Fitting a nanobody to a pentatricopeptide repeat protein

The surface this nanobody covers is helical, with acidic side chains and lysines set around a few hydrophobic residues. It belongs to a pentatricopeptide repeat-containing protein from the beech family, Fagaceae, and the sequence may represent just one domain. All structures and effects here come from computer prediction, and real binding may differ.

Target: MQACGQLPDPQTYAILLDGLCKNKKIGEAMTLFQEMEDKNLDHNILFYNILMDSMCNAGELTTAREIFNSLLEKGLQPDVRTYTIMIKGFCKEGLIDEASELLEKMDGNHFSPDDRTYNTIIQGLLQQNETAKAMELIKIMVDKGFSANATTASMLVDLLSANPGDKALQELLHY

Starting nanobody: QVQLQESGGGLVQPGGSLRLSCAASGTSIRSSRMGWYRQAPGKERELVASIGVLGTTKYAESVEGRFTISRDNVKNTLYLQMNSLKPEDTAMYYCRDERRGSWGQGTQVTVSS

Residues are numbered sequentially along each chain, without an antibody numbering scheme. Each trial makes one or more replacements in the template, the best nanobody so far, and is judged against it.

What does S31D do in CDR1?

Result: The predicted effect is positive. The binder's Ser31 rests against the target's Ile140. Aspartate keeps that contact and adds a salt bridge to the target's Lys144, which probably outweighs a contact lost between the binder's Val53 and the target's Glu104. S31D joins the template.

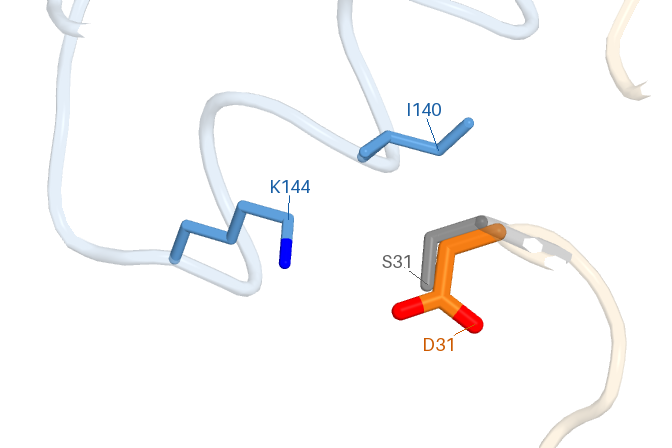
S31D beside the target's Ile140 and Lys144, with the old side chain in gray, the new one in orange and target residues in blue. The close-ups each come from a single predicted structure, whose polar contacts are dashed; some don't hold up in repeat predictions, and the text doesn't count them.

How does R99K fare in CDR3?

Result: It is predicted to be harmless, but no real gain. Arginine and lysine both form a salt bridge with the target's Asp107, and both sit near the like charge of its Lys144. The template keeps Arg99.

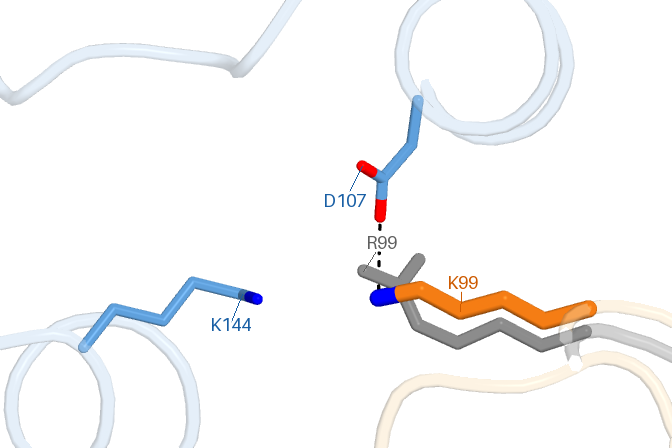
R99K with the target's Asp107 and Lys144.

What about R33K+L54D+T56N, across CDR1 and CDR2?

Result: The combination is predicted to weaken binding greatly, and the nanobody can no longer be placed with confidence. In the template, Arg33 pairs with the target's Glu104, Leu54 nestles against its Ser100, Lys133 and Leu137, and Thr56 hydrogen-bonds to its Asp97. Putting a charge into the partly hydrophobic site at 54 could be costly, but the three effects cannot be separated.

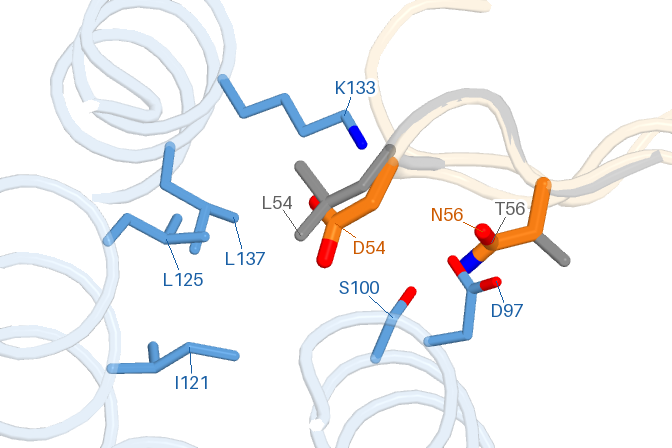
L54D+T56N laid onto the template's pose, near the target's Asp97, Ser100, Leu125, Lys133 and Leu137.

What happens with R30S in CDR1?

Result: The predicted effect is strongly negative, with no reliable pose. The binder's Arg30 forms a salt bridge with the target's Glu136 and lies along its Lys139 and Ile140, despite sharing the lysine's charge. Serine offers neither the charge nor the reach, which may explain the loss.

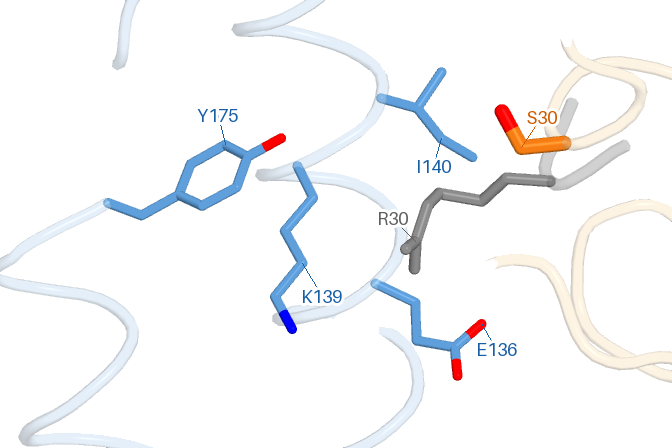
R30S with the target's Glu136, Lys139 and Ile140.

And R30F?

Result: This is predicted to be very harmful, and the binder's placement is again uncertain. Phenylalanine has bulk to lay against the target's Ile140 but cannot pair with Glu136, suggesting that size alone is not enough.

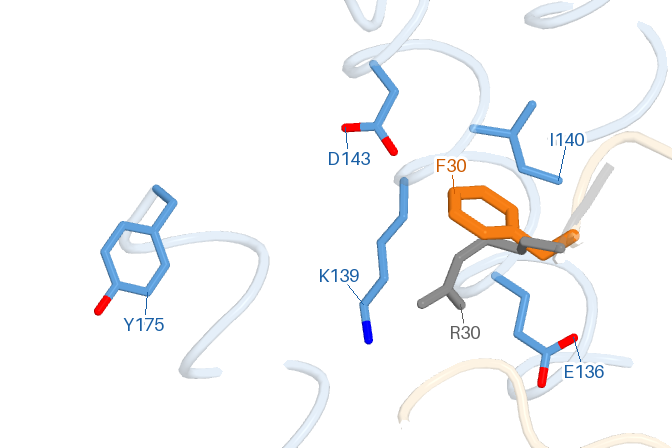
R30F near the target's Glu136, Lys139 and Ile140.

What comes of L54I+K58H+R99K, in CDR2 and CDR3?

Result: Together they are predicted to strengthen binding. Ile54 keeps the leucine's contacts and also reaches the target's Leu125. His58 hydrogen-bonds to the target's Glu101 where Lys58 had a salt bridge, and Lys99 lies against its Asp107 while keeping their charge pair. Elsewhere, the binder's Arg33 gains a salt bridge to Glu101, and its Val53 touches Glu104 again. R99K changed little alone, so the CDR2 replacements may matter more, though neither is tested separately. All three enter the template.

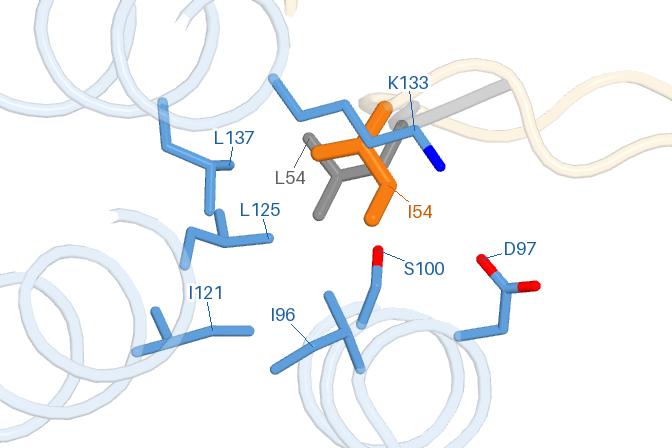
L54I among the target's Ile96, Ser100, Leu125, Lys133 and Leu137.

How does G52A affect the interface?

Result: The predicted effect is negative. Glycine and alanine at this CDR2 position both only graze the target's Glu104, yet the binder's Arg33 and His58 lose their links to the target's Glu101. The added methyl may nudge the loop, although the local contact does not show how.

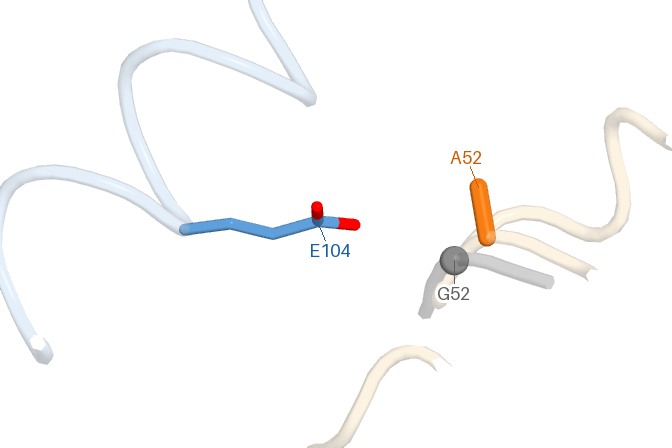
G52A next to the target's Glu104.

What does R30A+I54L+T56K do?

Result: It is predicted to weaken binding. Ala30 still touches the target's Ile140 but gives up Glu136 and Lys139. Leu54 has the same partners as isoleucine, and Lys56 trades threonine's hydrogen bond to the target's Asp97 for a salt bridge. The binder's Asp31 gains contact with Lys144, while its Arg33 and His58 let go of Glu101. The lost polar links plausibly outweigh the gains, but no single replacement can be blamed.

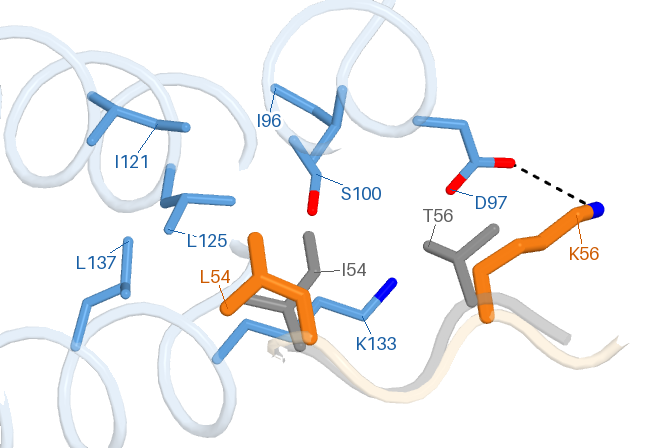
I54L+T56K near the target's Asp97, Ser100, Leu125, Lys133 and Leu137.

How does R30L fare?

Result: Binding is predicted to weaken sharply, and no dependable pose emerges. Leucine could mimic the hydrocarbon stem of arginine against the target's Ile140, but it lacks the charged tip that meets Glu136.

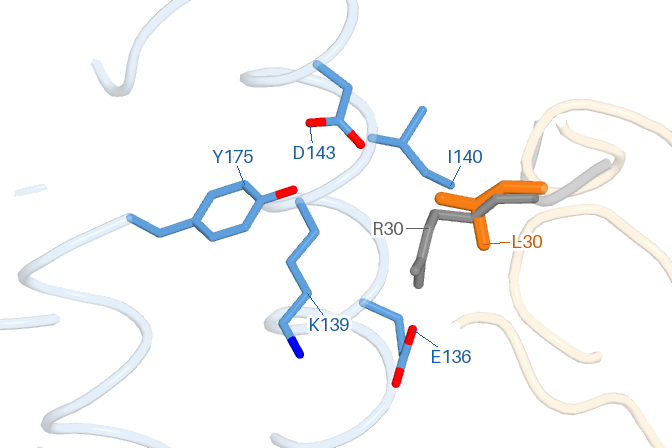
R30L with the target's Glu136, Lys139 and Ile140.

What about R30G?

Result: The predicted effect is strongly negative, leaving the binding position unresolved. Glycine removes the whole side chain that spans the target's Glu136, Lys139 and Ile140, and it may also loosen CDR1.

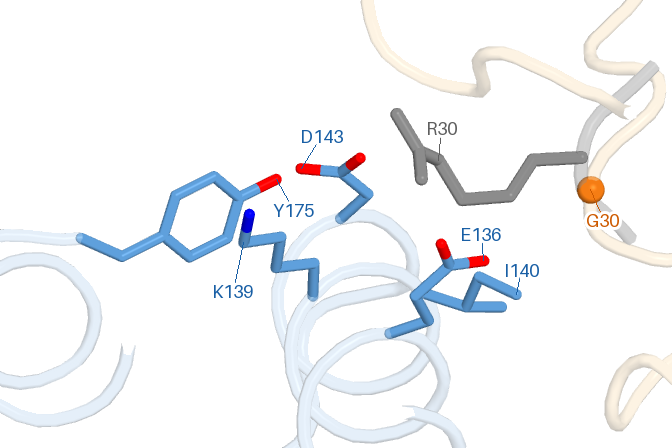
R30G beside the target's Glu136, Lys139 and Ile140.

What follows from T56D in CDR2?

Result: It is predicted to be very harmful. Threonine touches and hydrogen-bonds to the target's Asp97, whereas aspartate brings a negative charge close to Asp97, Glu101 and Glu104. Repulsion is the likely cause, and the disturbance spreads: the binder's Asp31 loses contact with Ile140, its Arg33 with Glu101, and its Val53 no longer nestles against Glu104.

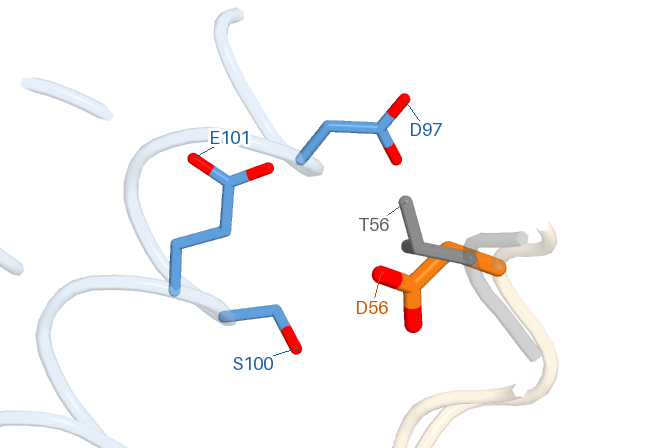
T56D with the target's Asp97, Ser100 and Glu101.

And R30Q+T56N+H58Y?

Result: The set is predicted to weaken binding severely, with no trustworthy placement. It alters the binder's partners for the target's Glu136, Asp97 and Glu101 all at once. Losing arginine's charge could be enough, given the single replacements at 30, so this says little about Asn56 or Tyr58.

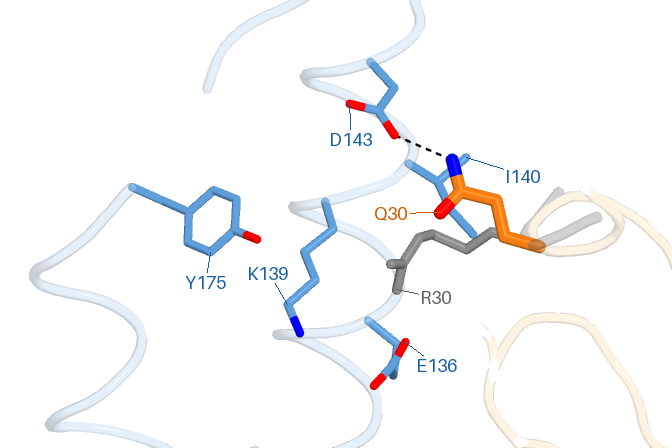
R30Q near the target's Glu136, Lys139 and Ile140.

What does R30E do?

Result: The predicted effect is strongly negative, and the pose is uncertain. Glutamate might pair with the target's Lys139, but it would also face Glu136, probably turning arginine's attraction into repulsion.

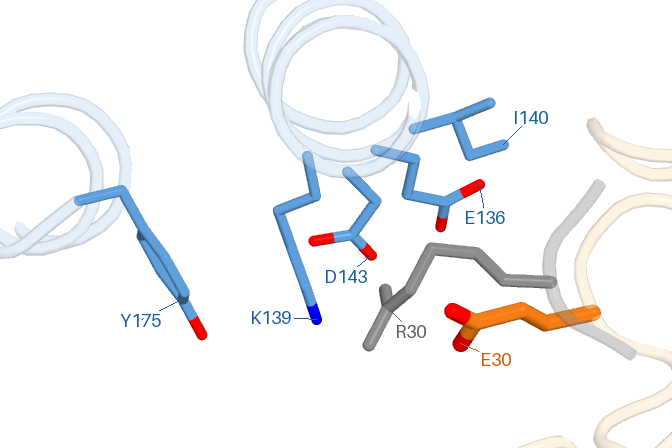
R30E with the target's Glu136, Lys139 and Asp143.

What happens with V53L in CDR2?

Result: This replacement is predicted to be helpful. Leucine keeps valine's backbone hydrogen bond and close contact with the target's Glu104, and it extends to Leu137 and Ile140. Covering more of that hydrophobic surface probably explains the gain. V53L joins the template.

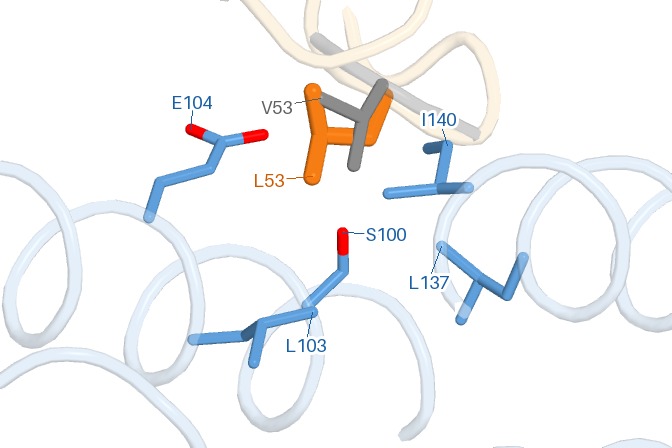
V53L among the target's Glu104, Leu137 and Ile140.

How does D31F+S32P+L53V fare?

Result: It is predicted to be very harmful, and the nanobody has no convincing pose. Phe31 cannot make aspartate's salt bridge to the target's Lys144, and Val53 undoes the extension toward Leu137 and Ile140. The binder's Ser32 has no steady target contact, but proline could distort CDR1. Any of these may contribute.

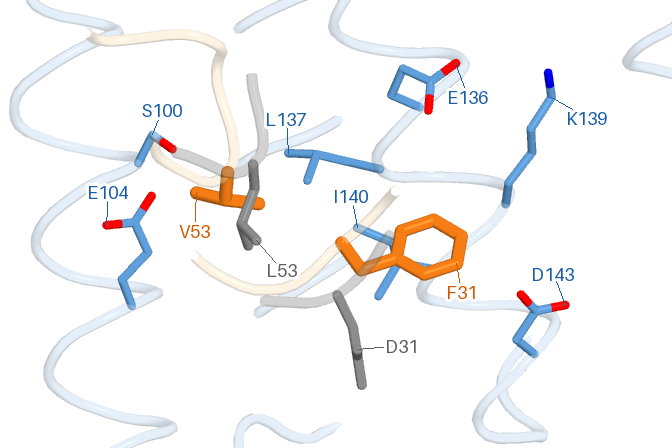
D31F+L53V laid onto the template's pose, near the target's Glu104, Leu137 and Ile140.

The best design overall carries S31D+V53L+L54I+K58H+R99K. It is predicted to bind far better than the starting nanobody, with moderate confidence in the modelled interface.

Final nanobody: QVQLQESGGGLVQPGGSLRLSCAASGTSIRDSRMGWYRQAPGKERELVASIGLIGTTHYAESVEGRFTISRDNVKNTLYLQMNSLKPEDTAMYYCRDEKRGSWGQGTQVTVSS

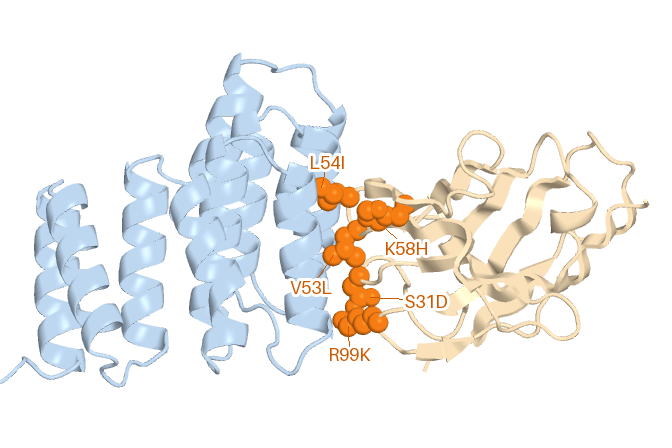
The final complex, with the target in pale blue, the binder in pale orange and side chains that differ from the start as orange spheres.

For this target, the predictions favor hydrophobic contact surrounded by matched charges. Leucine at binder position 53 covers the target's Leu137 and Ile140, while isoleucine at 54 lies against Leu125, Lys133 and Leu137. In CDR1, the preference is for arginine at 30, facing the target's Glu136, and aspartate at 31, facing its Lys144.

The target's acidic residues are met by positive or hydrogen-bonding side chains on the binder: Arg33 for Glu101 and Glu104, Thr56 for Asp97, His58 for Glu101, framework Asn73 for Glu136, and lysine or arginine at 99 for Asp107. Not all of these are tested individually. The predictions argue most strongly against giving up Arg30 or placing a negative charge at 56, and they also disfavor enlarging Gly52, even to alanine.